Designing a minibinder against a RloB family protein

The surface this binder covers, on a RloB family protein from Nocardiopsis, consists of an exposed beta strand and a neighbouring patch of helices and loops, rich in aromatic and aliphatic side chains and bordered by charges. The binder, 72 residues long, lays a helix across the patch and a strand beside the target's own. Every structure and outcome here comes from computation, and none is measured.

Target sequence: MVATAARGMGQAYNRVWAVFDTDGADVRDLVARARREGIEPVPSTPTFETWLILHLDDHRAPLLSGAKAEKRLKALLPRWTKGATDFADFAEGLDRARTRAEKLPEGCDPCTSVHLLIRAVLRAG

Starting binder: RPPPKTPAARRRARDRLDRLRFLREALAEAVPEHARRTGAPPELVPRVTLLEELEAVLHLSPEGQWVVTVHN

Structure prediction before any mutation:
């Protein structure tokens, strides 16, 4: 993660965002290190599928693992296949996903910071 | 970066690209609506370009760009 993002900084980008899964691990040290290197971390717990789920459901119960997050998402949207996500299935829920993500405490299962990346881009523009 | 050689590595690369595409589409959905609500001129709204399966570039203004990377 860190080496790739540092390469991005060397190519004169104004800001670097690193999107990653925590898998439920404590990432406080990783986050602090990324920020010292000028990289803004964008974690999702357990995985990015948390962010996807929030488009479809106000899910607050622990997901426990990426595999279980995938199962939950599949249950909500049976046609979904990992690696082949169709944004049209989620587009209507985007604003709700942003609001739902705000309600999930950082460092908990589930949580996601993807909404903060979107907010930062909107404010910069 | 060497091409992914194992099935697991290929799946990880596919999943990263899928997430980058999703982020591109989410911003493409959110940015015009935000500009409309705030009255911002459409020509000043951010644009997103995918460079590789690992990176997306956000074009926020002529003077600056942000990069988003996705990791497993």
């Amino acid at each position: 993660m860190v080496a790739t993002a540092a390469r991005g900084m060397g190519q004169a980008y104004n800001r670097v965002w690193a999107v990653f899964d925590t898998d439920g691990a404590d990432v406080r040290d990783l986050v602090a290190r990324a920020r010292r290197e000028g990289i803004e971390p964008v974690p999702s717990t357990p995985t990015f599928e948390t962010w996807l789920i929030l488009h479809l459901d106000d899910h607050r119960a622990p997901l426990l693992s990426g595999a279980k997050a995938e199962k939950r998402l599949k249950a909500l949207l049976p046609r979904w296949t990992k690696g082949a996500t169709d944004f049209a299935d989620f587009a209507e829920g985007l604003d709700r996903a942003r609001t739902r993500a705000e309600k999930l405490p950082e460092g908990c299962d589930p949580c996601t910071s993807v909404h903060l990346l979107i907010r930062a881009v909107l404010r910069a523009g | 970066r060497p091409p992914p050689k194992t099935p697991a590595a290929r799946r990880r690369a596919r999943d990263r690209l899928d997430r980058l595409r999703f982020l591109r589409e989410a911003l493409a959905e959110a940015v015009p609506e935000h500009a409309r609500r705030t009255g911002a001129p459409p020509e000043l709204v951010p644009r997103v370009t995918l460079l590789e399966e690992l990176e997306a570039v956000l074009h926020l203004s002529p003077e600056g760009q942000w990069v988003v990377t996705v990791h497993n």

Each mutant is made from the running best, initially the starting binder, and its edits carry forward only if it comes out ahead.

What happens with Arg19→Ser and Phe22→Tyr, both in the binder's helix?

Prediction: The mutant comes out behind. Ser19 still touches target Phe48 but gives up arginine's salt bridges to target Asp21 and Glu49. Tyr22 gains hydrogen bonds to target Trp51 and His55 while losing Thr85 and Phe90, and the binder shifts. The new bonds apparently do not repay the losses.

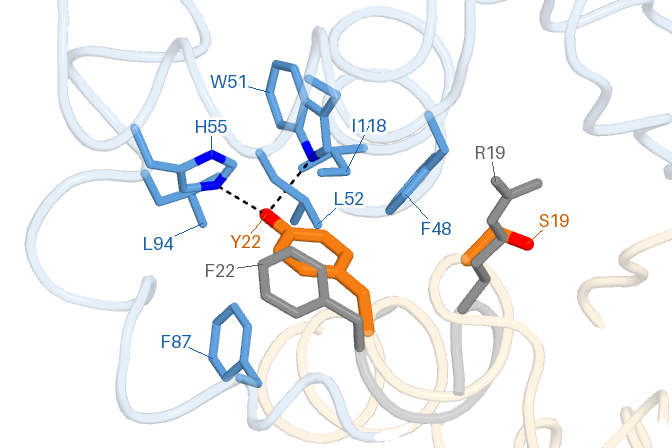
Arg19→Ser and Phe22→Tyr near target Phe48, Trp51, His55 and Phe87, with old side chains gray, new ones orange and target residues blue. The close-ups each come from a single predicted structure, whose polar contacts are dashed; only those that persist from model to model count as bonds in the text.

What about Phe22→Glu in the helix, with Glu55→Arg in the second strand?

Prediction: This pair falls far behind, with no reliable placement on the target. Binder Phe22 normally nestles among target Phe48, Trp51, Leu52, His55, Phe87 and Phe90, whereas binder Glu55 has no lasting contact. Burying a charge in that largely aromatic pocket is the likelier cause.

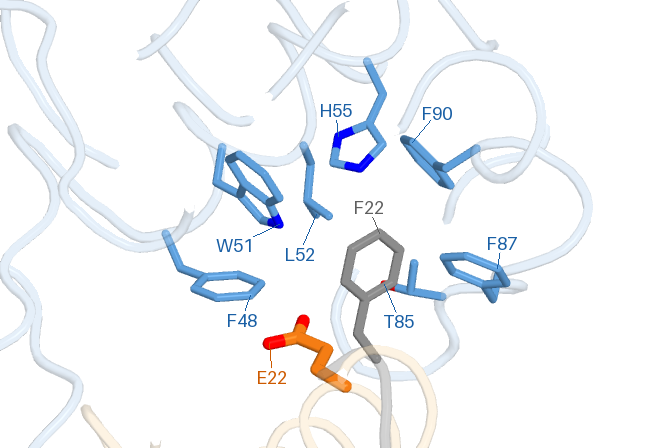
Phe22→Glu, overlaid on the earlier pose, among target Phe48, Trp51, Phe87 and Phe90.

How does Arg19→Ser fare alongside Val67→Lys in the third strand?

Prediction: It comes out far behind, and its position is uncertain. Binder Val67 had rested against target Val16, with backbone hydrogen bonds to target Arg15 and Trp17. Lysine favors strands less than valine does, so it may disturb this pairing just as serine removes the salt bridges.

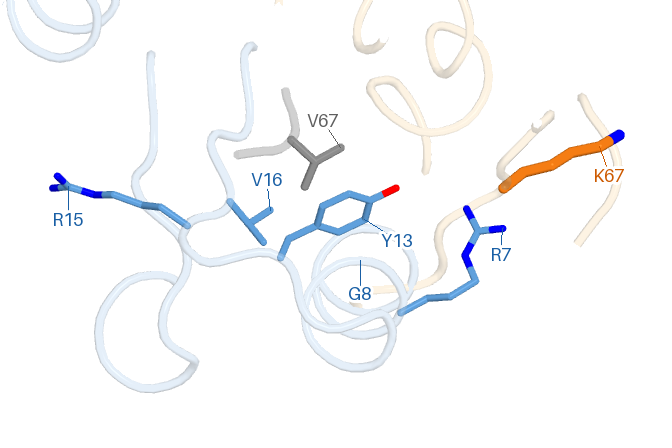
Val67→Lys, overlaid on the earlier pose, near target Tyr13, Arg15 and Val16.

What do the helix edits Arg19→Ala and Ala26→Tyr do?

Prediction: They leave the mutant far behind, without a dependable docking. Alanine cannot form arginine's salt bridges, and tyrosine may be too bulky where binder Ala26 meets target Phe87. Either edit could be responsible.

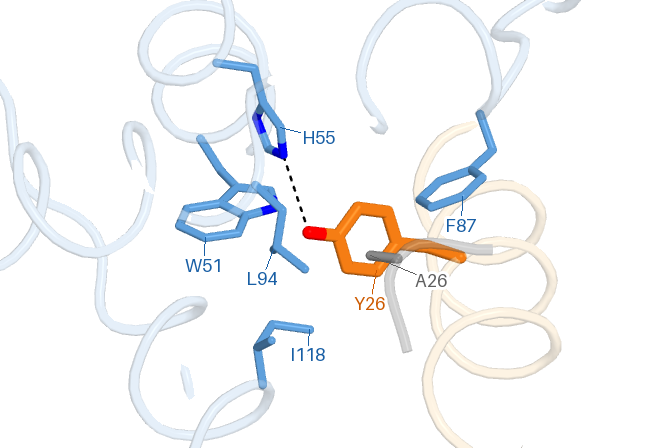
Ala26→Tyr beside target Trp51, His55, Phe87 and Leu94.

Where do Phe22→Trp and Leu23→Val, neighbours in the helix, leave the design?

Prediction: Far behind, with no trustworthy arrangement of the complex. Both original side chains lean on target Phe48. Tryptophan may overfill the aromatic pocket, while valine is shorter than leucine and less suited to a helix. Staying hydrophobic appears insufficient.

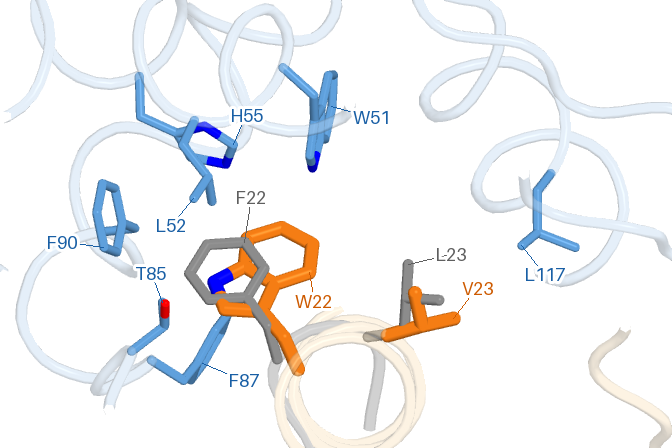
Phe22→Trp and Leu23→Val near target Trp51, Leu52, Phe87 and Leu117.

What follows from Leu44→Pro in a loop and Val57→Thr in the second strand?

Prediction: The mutant ends up behind. Binder Leu44 only grazes target Gly125, as binder Val57 does target Tyr13, and neither replacement keeps a steady contact. The binder shifts and its Val68 parts from target Leu117, so the cost may be indirect.

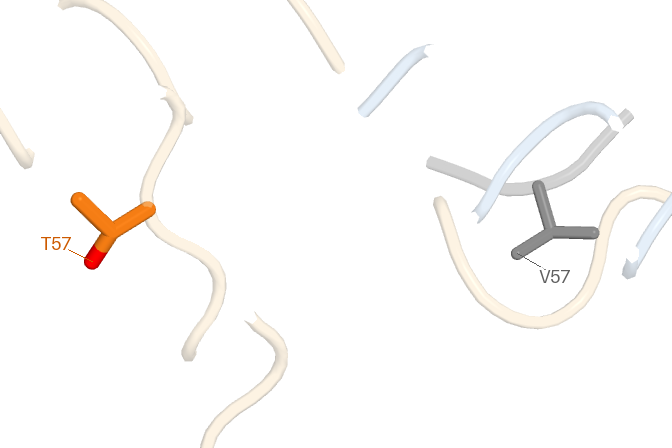
Val57→Thr, with the old binder overlaid on the new pose and no target residue near enough to draw.

How do Glu25→Arg in the helix and Val57→Ala in the second strand compare?

Prediction: They come out about level, so the running best stays. Binder position 25 touches target Phe87 with either charge, suggesting that the side chain's carbon stem makes the contact. Ala57 no longer brushes target Tyr13, but binder His59 and Gln65 now reach it, while the helix loses some packing on target Phe87 and Leu94.

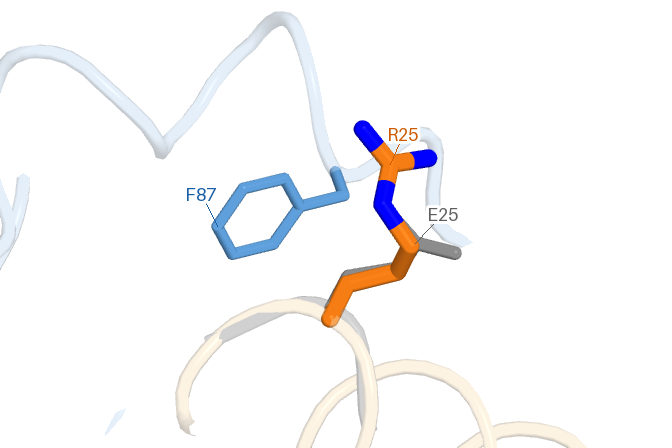
Glu25→Arg beside target Phe87.

What if Leu27→Gln in the helix accompanies Val68→Leu in the third strand?

Prediction: The mutant lands far behind and cannot be placed with confidence. Binder Leu27 had covered target Ile118 and Val121, and binder Val68 target Trp17 and Leu117. Glutamine brings a polar group to an oily surface and leucine changes the strand's fit, so both parts of the interface may suffer.

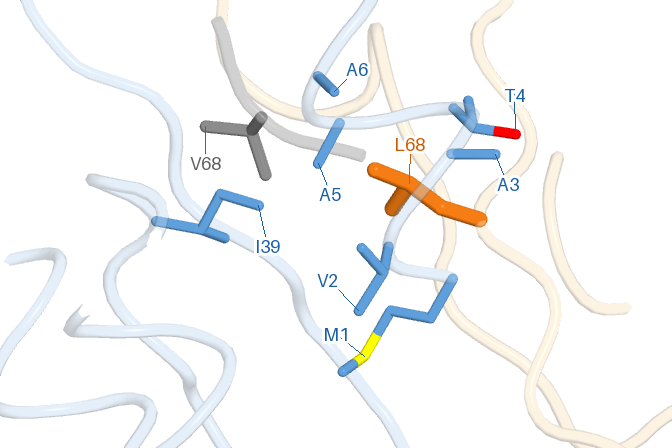
Val68→Leu, overlaid on the earlier pose, with target Met1 through Ala6 and Ile39.

What does Leu58→Phe do in the second strand?

Prediction: It finishes roughly even and is not kept. Leucine's faint contact with target Val121 disappears, the binder shifts, and its Leu23 picks up target Val19. Position 58 seems to contribute little here.

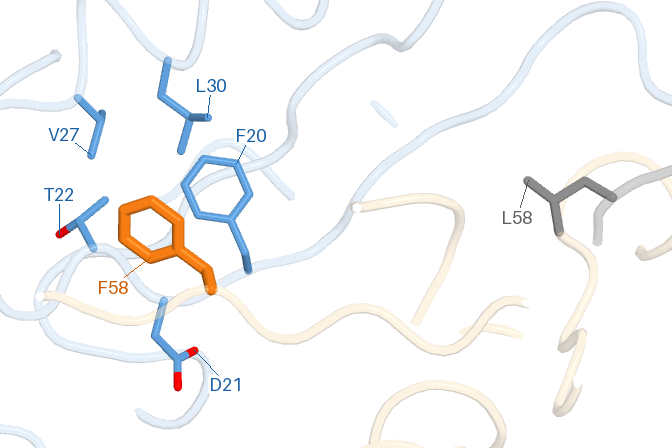
Leu58→Phe, with the old binder overlaid on the new pose, near target Phe20, Asp21, Val27 and Leu30.

How does the helix take Arg19→Thr alone?

Prediction: This mutant comes out far behind, with no credible placement. Threonine is short and neutral, so losing the salt bridges to target Asp21 and Glu49 is a plausible cause, consistent with every mutant lacking Arg19. Since one serine mutant loses less, threonine's poor fit to helices may add to the cost.

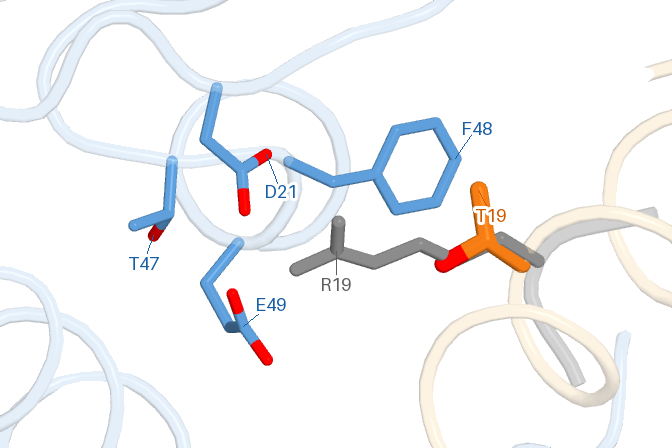
Arg19→Thr near target Asp21, Thr47, Phe48 and Glu49.

What comes of Glu29→Ile and Pro32→Ala, both in the helix?

Prediction: The pair comes out ahead and becomes the running best. Ile29 meets target Phe87 and Leu94 as glutamate did, but with a nonpolar side chain that should suit them better. Position 32 makes no steady contact either way, though removing proline may regularize the helix. Nearby packing rearranges, with binder Leu23 reaching target Val19. Neither edit can be credited alone.

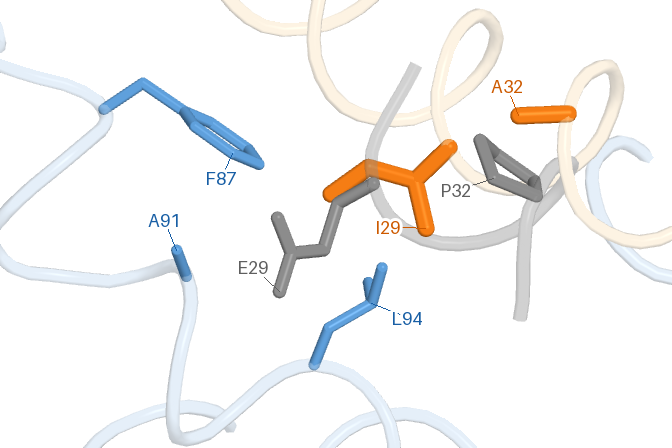
Glu29→Ile and Pro32→Ala with target Phe87, Ala91 and Leu94.

What is the effect of Ala30→Pro in the same helix?

Prediction: It falls behind the running best. Proline keeps alanine's contacts with target Val121 and Leu122 and adds Ile118, but binder His34 loses its packing against target Leu122. Proline cannot donate a backbone hydrogen bond, and the resulting helix strain may outweigh the added contact.

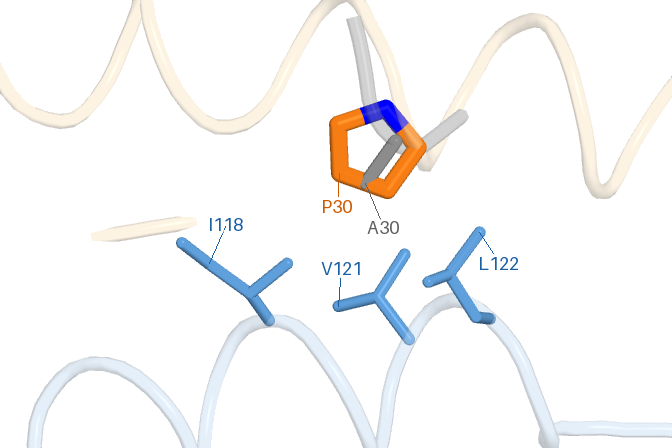
Ala30→Pro beside target Ile118, Val121 and Leu122.

How does the design respond to Glu33→Arg in the helix and Glu63→Ala in a loop?

Prediction: It moves far ahead, and both edits join the running best. Where Glu33 lay against target Leu122, Arg33 forms a salt bridge with target Asp95. Ala63 just brushes target Tyr13, whereas glutamate had no steady partner. The binder also shifts, bringing its Trp66 onto target Arg15 and its Val68 onto target Trp17. The new charge pair is an appealing explanation, but it is not tested separately.

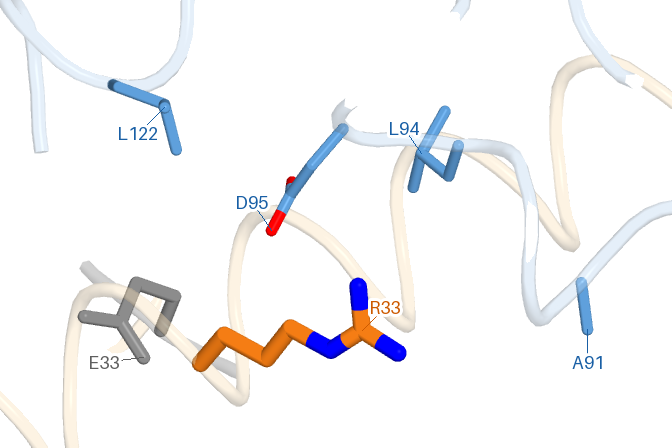
Glu33→Arg near target Ala91, Leu94, Asp95 and Leu122.

What about Ala26→Asp in the helix with Val68→Phe in the third strand?

Prediction: Together they come out far behind. Asp26 hydrogen-bonds to target Trp51 and His55, yet puts a charge against target Phe87 and Leu94. Phe68 only skims the target strand, where valine sat against target Trp17 and Leu117, and binder Leu23 leaves target Val19 and Phe48. Charge burial and an oversized ring may both contribute.

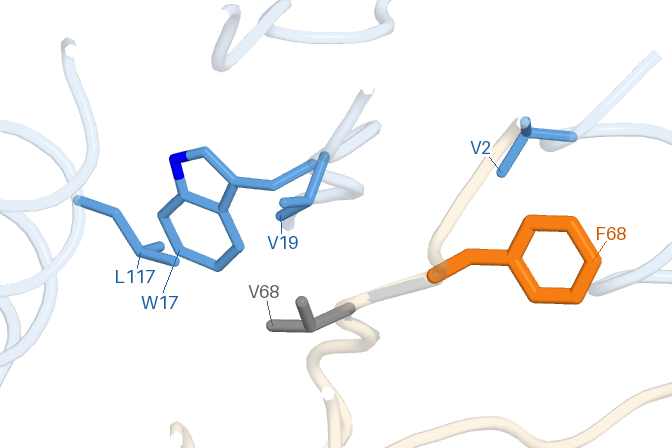
Val68→Phe near target Val2, Trp17, Val19 and Leu117.

Where does Leu60→Arg, in the second strand, place the mutant?

Prediction: It drops far behind. Leucine lightly touches target Val121 and Ala124, and arginine holds no steady contact. So small a change in contacts does not explain so large a loss.

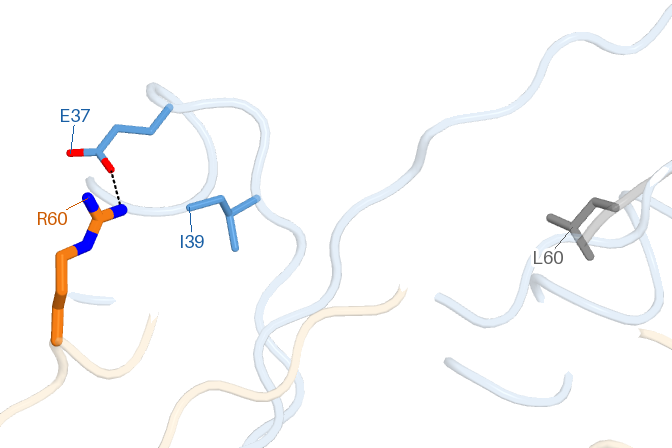
Leu60→Arg, with the old binder overlaid on the new pose, near target Glu37 and Ile39.

What happens with His59→Ile in that strand?

Prediction: The mutant comes out ahead and is kept. Histidine has no stable target contact, while isoleucine settles against target Val121. Binder Leu58 also gains target Tyr13, binder Ser61 meets target Ala124, and the backbone of binder Ala63 hydrogen-bonds to target Asn14. A hydrophobic, strand-favoring residue probably helps seat this whole segment.

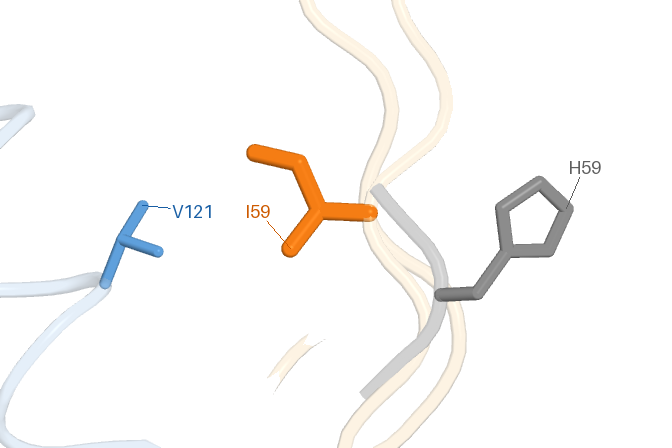
His59→Ile beside target Val121.

This is the best design overall, far ahead of the start in the prediction. It carries Glu29→Ile, Pro32→Ala, Glu33→Arg, His59→Ile and Glu63→Ala, and its interface is modelled with confidence.

Final binder: RPPPKTPAARRRARDRLDRLRFLREALAIAVARHARRTGAPPELVPRVTLLEELEAVLILSPAGQWVVTVHN

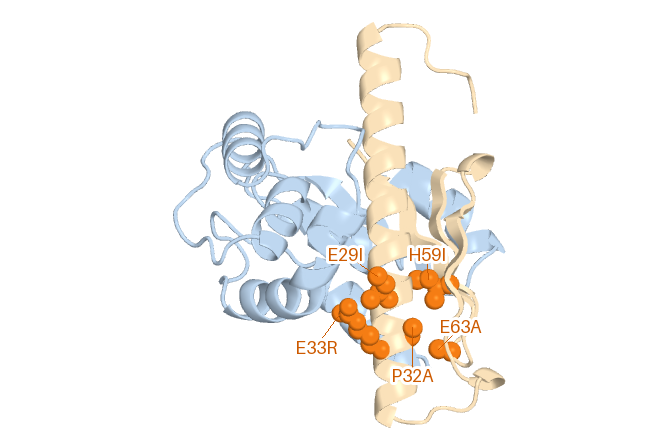
The final complex, with the target pale blue, the binder pale orange and side chains that differ from the start as orange spheres.

Along the binder's helix, the predictions favor phenylalanine at 22 for the target's aromatic pocket, and arginines at 19 and 33, the first facing target Asp21 and Glu49 and the second target Asp95. Between them they favor a small residue at 26 and aliphatic ones at 23, 27 and 29, though much of this evidence comes from paired edits.

In the strands, the favored binder pairs the backbone of its residues 67 to 71 with target Arg15, Trp17 and Val19. It keeps its broadly packed Trp66, valines at 67 and 68 and leucine at 60, and presents Ile59 to target Val121. The predictions argue against replacing binder Arg19, putting proline mid-helix, enlarging positions 22, 26 or 68, and placing charged or polar side chains at 22, 26, 27, 60 or 67, even where they add hydrogen bonds.